# Side-chain replacements in a minibinder for a PNKP phosphatase domain

The target is a polynucleotide kinase PNKP phosphatase domain-containing protein from Celeribacter: MSDRNFFRAPSVDATHAEDVLRLVDVHLGPVDIHLPDTGVLYCDIDGTLADIAHRRTYLERTPKDWKSFKSKLHLDHPVPEVISAVQSLRRAGWQIVLMTGRDAASRKVTRAWLKSHEVPYDAMFMRPDGDYRRDDLVKADLLAQARAEGYEPDLIFDDRDQVVAMWRAQGLFCIQVAEGDF

The starting design is a 73-residue minibinder: MSEKLKEKLEQFKKLIKKNVKDWLEDQKEVREEEGTDELTKEELKKMLKKIKKFAGVHIEFIKEKEEEAEEEE

This is the structural model for those sequences.
């Protein structure tokens, strides 16, 4: 039997999904209290902090009604469970970095919405105006920008499959948020 | 521990387990596709430590909210 890589670190026996789930149970425990530690959270807005269902219908039209869709940001409903998690992390000393596919033209209305729903944050990185690329490509660029400003991520909240896959492909841990998960 | 608290903790544990499983499957797929080495035990431990940081903060928060709700009854 030939060895493929003599100098490779040993493979984790727990790379099998069931084994890793057992390790997660051991580390989290039934009621395990420990001192909070600090970190950096990257957090998405649309579909994560903000429920956008009320304006999604504008994108179901033919042609898509982007004007109406973008004009209704101020009416987004908060997702209280996610906002509470962000608030608790900030209270524990975590830095909160918002990573959003909303374009920079919406910065003012987005800041007002965040303030009205008491969402704390330390920085917000947005899609550049005129950049119509897929969210995953845009957010990969925003990752590089945030890292250049000293925000190395420890945890990410995001809801979109393609973006979650991009985060994980970078080796980052992303919790994919779905309605009612928190 | 109250029934409500147990439910919330179980829901949170399920969320973490699902996302760890999904993350591991994605790591395996990406590494195989790119021809890079398999995930090491050290890399897994680093990730579990980050998850534990978050879990500790959030579990404490869940407990505090449930205690406050019970006291206000």
């Amino acid at each position: 039997m030939s060895d493929r890589n003599f100098f490779r670190a040993p493979s984790v026996d727990a790379t099998h999904a069931e084994d890793v789930l057992r390790l997660v149970d051991v580390h989290l425990g039934p009621v395990d209290i420990h001192l909070p530690d600090t970190g950096v959270l990257y957090c998405d807005i649309d579909g994560t902090l903000a429920d956008i269902a009320h304006r999604r219908t504008y994108l179901e039209r033919t042609p898509k009604d982007w004007k109406s869709f973008k004009s209704k940001l101020h009416l987004d409903h908060p997702v209280p469970e996610v906002i509470s998690a962000v608030q608790s992390l900030r209270r524990a000393g975590w830095q909160i970095v918002l990573m959003t596919g909303r374009d920079a033209a919406s910065r003012k209305v987005t800041r007002a919405w965040l303030k009205s729903h008491e969402v704390p944050y330390d920085a917000m990185f947005m899609r550049p105006d005129g950049d119509y690329r897929r969210d995953d490509l845009v957010k990969a660029d925003l990752l590089a920008q945030a890292r250049a400003e000293g925000y190395e991520p420890d945890l990410i909240f995001d809801d979109r499959d393609q973006v979650v896959a991009m985060w994980r492909a970078q080796g980052l841990f992303c919790i994919q948020v779905a309605e009612g998960d928190f | 521990m109250s029934e409500k608290l147990k439910e919330k903790l179980e829901q949170f544990k399920k969320l973490i387990k699902k996302n760890v499983k999904d993350w591991l499957e994605d790591q395996k797929e990406v590494r195989e596709e790119e021809g890079t080495d398999e995930l090491t035990k050290e890399e897994l431990k680093k990730m579990l430590k980050k998850i534990k940081k978050f879990a500790g903060v959030h579990i404490e928060f869940i407990k505090e909210k449930e205690e406050e709700a019970e006291e206000e009854e």

The target site spans helical residues around Val20, Ser88 and Arg168, strand residues Leu155, Phe157 and Ile175, and loop residues such as Phe173. The binder meets it with two helices joined by a loop. All structures and outcomes here are computed, not measured in an assay.

## Design 1: I51T and K52P

Problem: Consider I51T with K52P. Do they raise, lower or preserve predicted binding?

Solution: They lower it sharply. In the binder's second helix, Ile51 rests against target Phe173, while Lys52 only grazes target His27 and Asp32. The variant has no reliable modelled pose. Threonine offers less hydrophobic surface and proline disrupts helices, so either could be responsible. The start remains the running best.

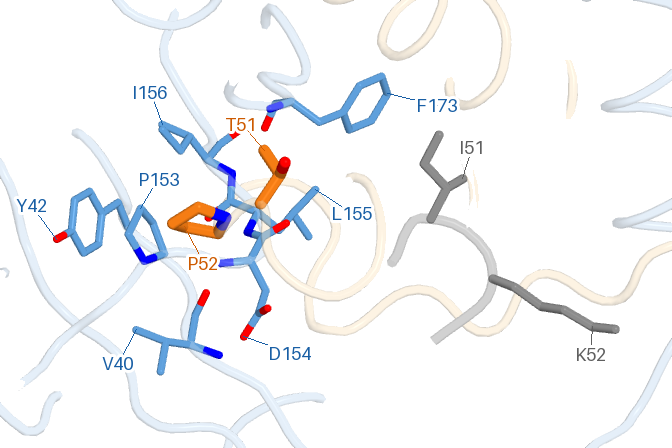
I51T and K52P laid onto the earlier pose near target Phe173 and Leu155, with old side chains gray, new ones orange and target residues blue. Dashes in these pictures mark polar contacts in a single prediction; the description keeps to bonds found in a majority of the models.

## Design 2: L44I and F54E

Problem: Suppose L44I and F54E are introduced. What happens to predicted binding?

Solution: It decreases greatly. Binder Leu44 touches target Val20, and binder Phe54 sits among target Leu89, Leu155, Phe157 and Ile175. Afterward, the binder cannot be placed with confidence. Burying a charge in that hydrophobic cluster is probably costly, though L44I may contribute. Neither is kept.

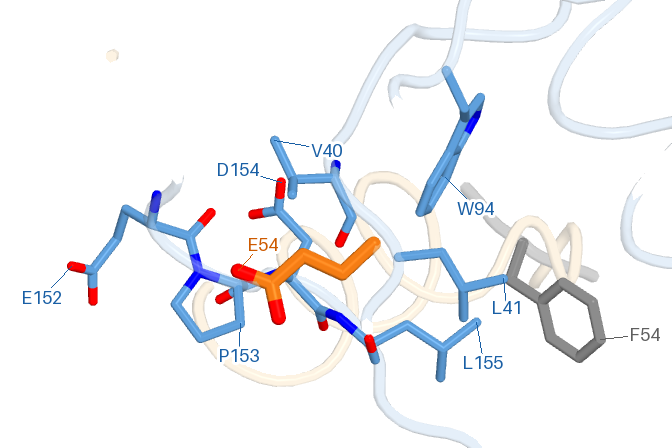
F54E laid onto the earlier pose, near target Trp94 and Leu155.

## Design 3: F54S and V57I

Problem: Should the F54S, V57I variant be expected to bind worse than the running best?

Solution: Yes, far worse. Binder Val57 lies a helical turn from Phe54, against target Pro36, Ser88, Leu89 and Ala92. Again no dependable pose emerges. Serine would leave the phenyl ring's space largely empty, but this pairing alone cannot assign blame. The start stays.

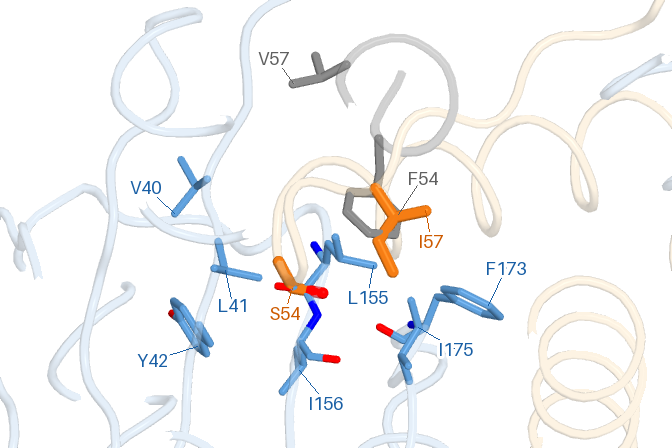
F54S and V57I laid onto the earlier pose, near target Leu155, Phe173 and Ile175.

## Design 4: E38K and T40A

Problem: Consider E38K with T40A. Is predicted binding raised, lowered or preserved?

Solution: It is lowered. In the binder's loop, Glu38 brushes target Arg8 and Ser11, while Thr40 makes no lasting contact. Neither new residue holds on to the target. The pose moves, adding contacts from binder Phe54 to target Ala85 and binder His58 to target Ser84. These contacts do not explain the decline, and the pair is dropped.

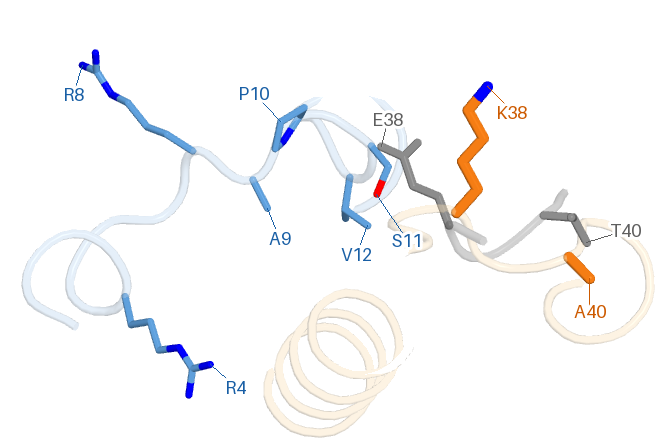
E38K and T40A, with target Arg8 and Ser11.

## Design 5: V57I

Problem: If V57I is introduced alone, what happens to predicted binding?

Solution: It increases. Binder Ile57 gives up target Pro36 but keeps Ser88, Leu89 and Ala92, and binder Phe54 gains target Ala85. The extra carbon plausibly fills this mostly nonpolar patch better. This also points to F54S as the trouble in design 3. V57I enters the running best.

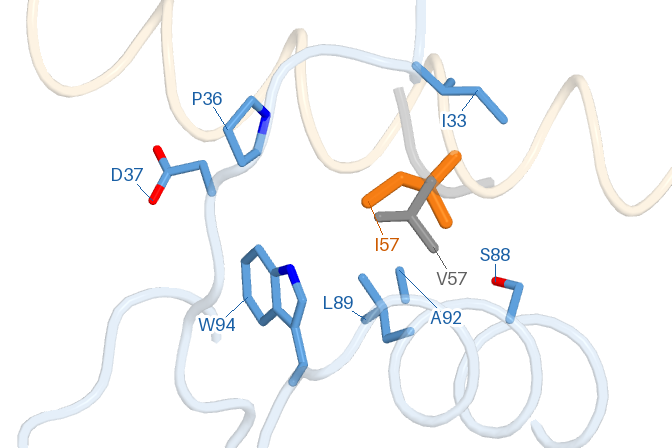
V57I, with target Ser88, Leu89, Ala92 and Trp94.

## Design 6: F61Y

Problem: Is the F61Y variant predicted to bind worse than the running best?

Solution: No, it should bind better. Binder Phe61 lies along target Ser84, Ser88 and Arg91. Tyrosine keeps these neighbors and also touches and hydrogen-bonds to target Gln87, although binder Leu15 loses target Asp181. A ring tipped with a hydroxyl seems to suit this polar helix face. F61Y is carried forward.

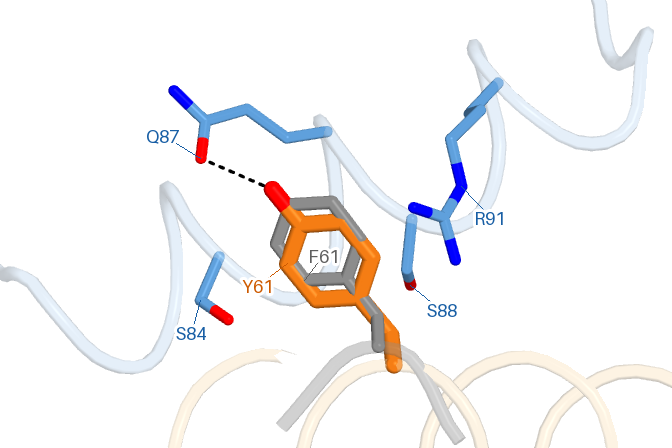
F61Y, with target Ser84, Gln87, Ser88 and Arg91.

## Design 7: Y61H

Problem: Consider Y61H. Does it raise, lower or preserve predicted binding?

Solution: It lowers it substantially. Binder His61 hydrogen-bonds to target Ser84 and Arg91, but loses Gln87 and the packing against Arg91, and the pose changes. The new bonds apparently cannot replace the coverage of a larger ring. Tyr61 stays.

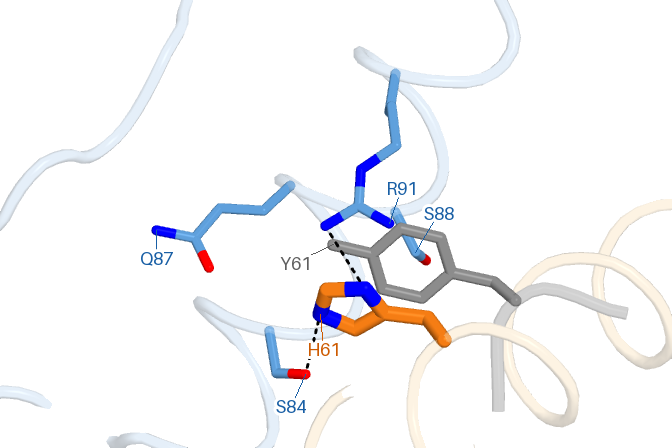
Y61H, with target Ser84, Gln87, Ser88 and Arg91.

## Design 8: I57T

Problem: What happens to predicted binding with I57T?

Solution: It falls steeply. In the running best, binder Ile57 reaches target Ser88, Leu89, Ala92 and Trp94. Threonine keeps only Ser88 and Leu89. It is smaller than isoleucine and more polar than valine, suggesting that this patch rewards hydrophobic bulk. Ile57 stays.

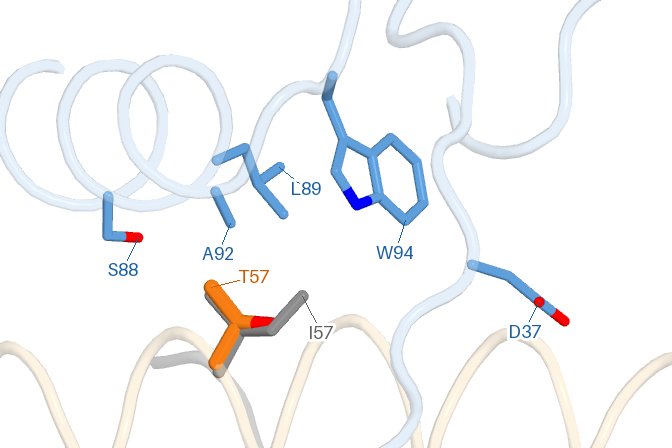
I57T, with target Leu89, Ala92 and Trp94.

## Design 9: V30F and E71A

Problem: Should we expect the V30F, E71A variant to bind worse than the running best?

Solution: No, better. On the binder's first helix, Val30 touches target Ala169, whereas Phe30 also covers Arg168. Binder position 71 has no stable target contact either way. Elsewhere, binder Leu48 trades target Leu23 for Val24, and binder Lys52 gains a hydrogen bond to the backbone of target Gly29. The ring is a plausible cause, but the replacements are not separated here. Both join the running best.

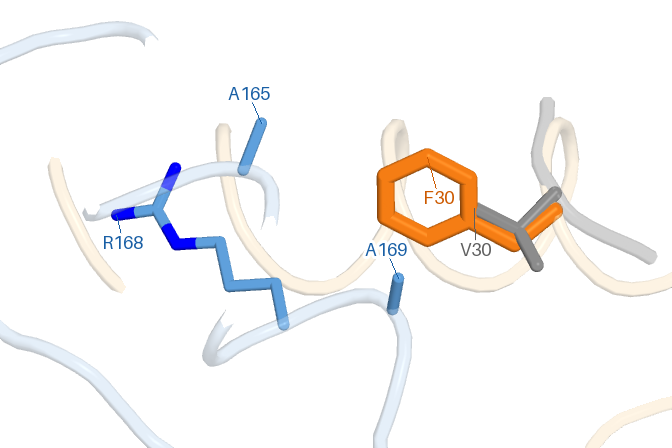
V30F, with target Ala165, Arg168 and Ala169.

## Design 10: L24V

Problem: Consider L24V. Is predicted binding raised, lowered or preserved?

Solution: It is roughly preserved. Binder Leu24, in the first helix, presses on target Val20, which the shorter valine scarcely reaches. The pose adjusts, and binder Leu48 and Lys52 lose their new links to target Val24 and Gly29. These contacts appear to matter little. The running best keeps Leu24.

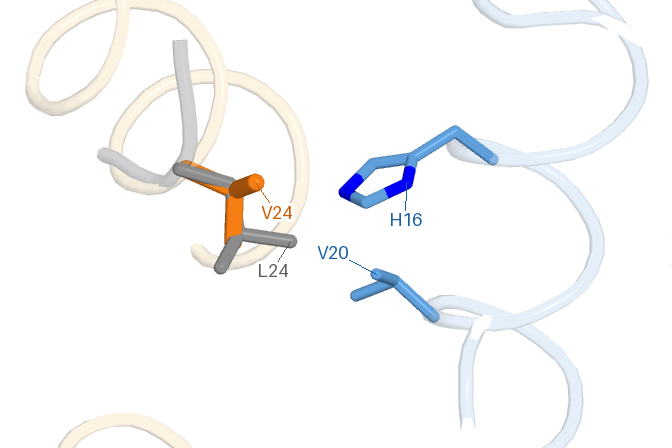
L24V, with target His16 and Val20.

## Design 11: T40S

Problem: Suppose T40S is introduced. What happens to predicted binding?

Solution: It stays about level. Neither small hydroxyl side chain engages the target from this binder loop position. Binder Lys50 loses its salt bridge to target Asp154 and binder Lys52 its bond to target Gly29, with no evident cost. Thr40 is retained.

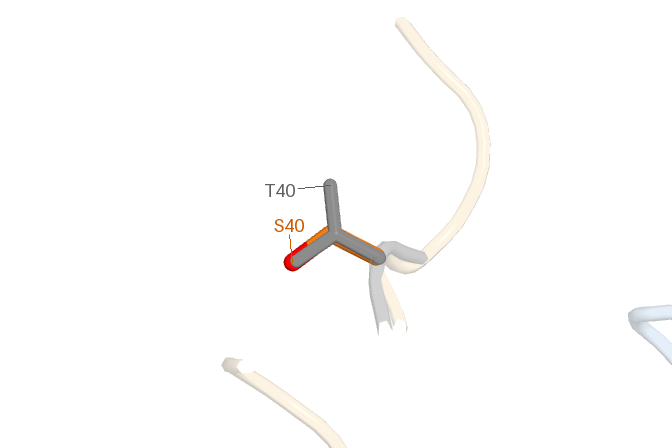
T40S, with the old binder laid onto the new pose and no target residue near enough to draw.

## Design 12: W23F and K41E

Problem: Is the W23F, K41E variant expected to bind worse than the running best?

Solution: Yes, worse. Trp23, in the binder's first helix, lies against target Arg168 and Phe173 and hydrogen-bonds to the Leu172 backbone. Phenylalanine keeps that packing and adds Gly171, but lacks the indole NH needed for the bond. The pose moves, and binder Lys52 swaps target Gly29 for His27. Binder position 41 stays clear of the target, so W23F is the likelier cause, though a charge effect is possible. Neither is kept.

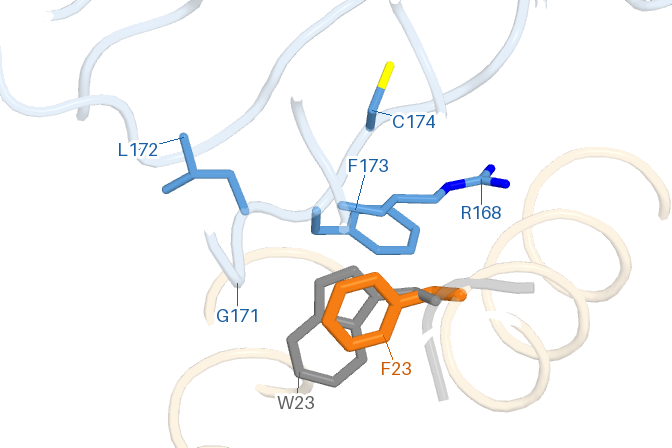
W23F, with target Arg168, Leu172 and Phe173.

## Design 13: K21L

Problem: Consider K21L. Does it raise, lower or preserve predicted binding?

Solution: It preserves it, more or less. Binder Lys21 skims target Ala17 from the first helix, while leucine meets the target's own Leu21. As the pose shifts, binder Lys52 loses its bond to target Gly29 and binder Tyr61 its packing on target Gln87. The added hydrophobic contact brings no net gain, and Lys21 stays.

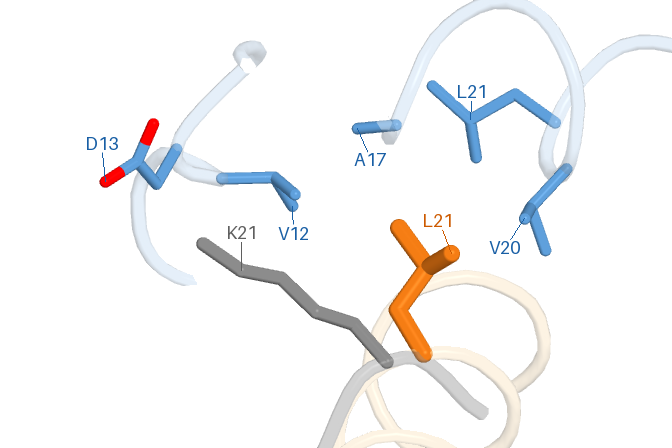
K21L, with target Ala17, Val20 and Leu21.

## Design 14: Q11Y and H58I

Problem: If Q11Y and H58I are introduced, what happens to predicted binding?

Solution: It decreases sharply. In the binder's first helix, Gln11 touches target Phe7 and Arg8, whereas tyrosine meets Glu81 and Phe182. In the second, His58 contacts target Ser84 and Ala85 and hydrogen-bonds to Ser88, whereas isoleucine keeps only Ala85. The binder repositions: its Phe12 gains target Glu81 and Ala85, while its Lys50, Lys52 and Phe54 lose contacts. Either replacement could be responsible, and both are dropped.

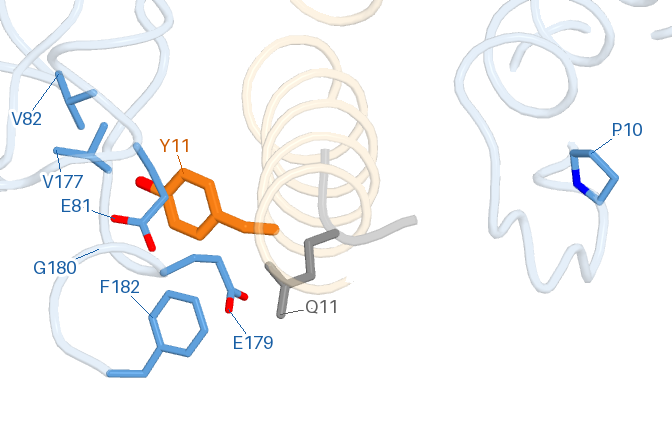
Q11Y, with target Glu81 and Phe182.

## Design 15: N19Y

Problem: Should the N19Y variant be predicted to bind worse than the running best?

Solution: Yes, much worse. Asn19, in the binder's first helix, touches target Ile175 and hydrogen-bonds to Arg168 and the Gln176 backbone. With tyrosine, no trustworthy pose is found. A compact amide can both donate and accept hydrogen bonds, and the bulky ring probably cannot fit or reproduce that arrangement. Asn19 stays.

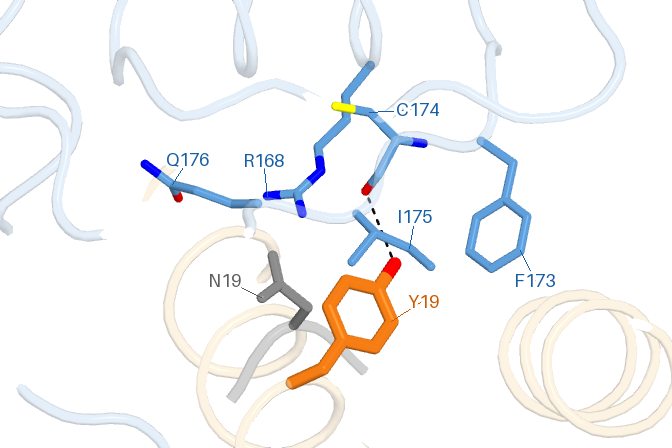
N19Y laid onto the earlier pose, near target Arg168, Ile175 and Gln176.

## Design 16: Q11G and K21M

Problem: Consider Q11G with K21M. Is predicted binding raised, lowered or preserved?

Solution: It is about preserved. Binder Gly11 only brushes target Phe6 and Phe7, and binder Met21 finds no lasting partner. Binder His58 gains packing on target Ser88, while binder Lys52 loses its bond to target Gly29. Gln11 seems dispensable, although that does not show whether tyrosine's bulk is tolerated there. The running best is unchanged.

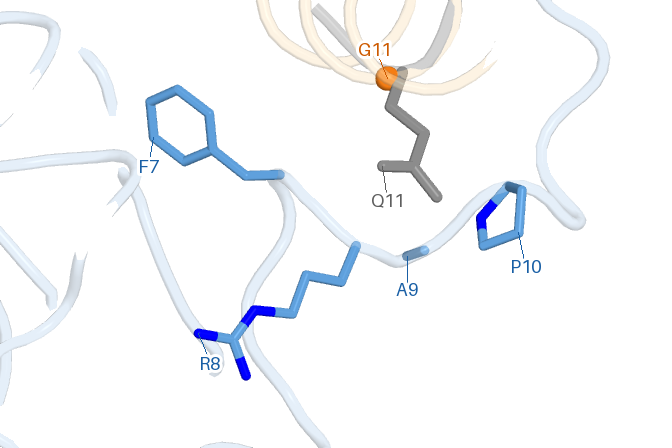
Q11G, with target Phe7 and Arg8.

## Design 17: F30I

Problem: What happens to predicted binding when F30I is introduced?

Solution: It decreases. Like the original valine, binder Ile30 touches target Ala169 but misses Arg168. A flat ring probably lies better along the arginine side chain, which supports a role for V30F in design 9. Phe30 stays.

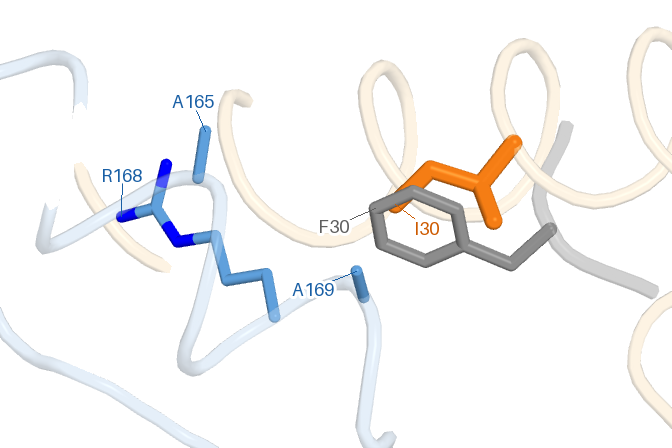
F30I, with target Arg168 and Ala169.

## Design 18: H58F

Problem: Is the H58F variant expected to bind worse than the running best?

Solution: Yes, far worse. Binder Phe58 still contacts target Ser84 and Ala85 but cannot hydrogen-bond to Ser88. The pose shifts: binder Val20 gains target Val24, while binder Lys52 loses its bond to target Gly29 and binder Tyr61 its packing on target Gln87. Isoleucine also lacks the Ser88 bond in design 14, suggesting that histidine's polar ring matters. His58 stays.

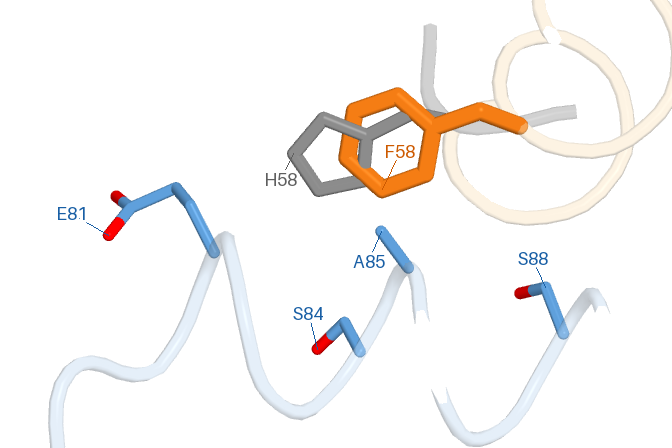
H58F, with target Ser84, Ala85 and Ser88.

## The final design

The overall best is design 9, carrying V30F, V57I, F61Y and E71A. It is predicted to bind far better than the start, with a confidently modelled interface.

Its sequence is: MSEKLKEKLEQFKKLIKKNVKDWLEDQKEFREEEGTDELTKEELKKMLKKIKKFAGIHIEYIKEKEEEAEAEE

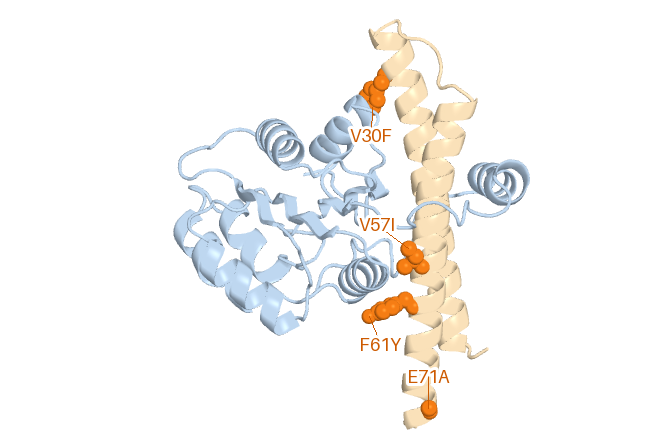
The final complex, with the target pale blue, the binder pale orange and side chains that differ from the start as orange spheres.

## What this target wants from a binder

On the binder's second helix, the predictions favor a hydrophobic center with polar rings beside it. Phe54 occupies the cluster around target Leu89, Leu155, Phe157 and Ile175, and Ile57 fills the patch by target Ala92 and Trp94. His58 and Tyr61 combine packing with hydrogen bonds to target Ser88 and Gln87, respectively.

On the first helix, they favor surrounding target Arg168 with a small amide at binder position 19, an aromatic ring at 30 and probably tryptophan at 23. Binder positions 11, 21, 24 and 40 tolerate some replacements without a predicted gain.

The predictions argue against a bulky ring at binder position 19, a small polar residue at 57, a nonpolar residue at 58 and a smaller ring at 61. On less direct evidence from paired replacements, they also disfavor polar or charged residues at 54, and threonine at 51 combined with proline at 52.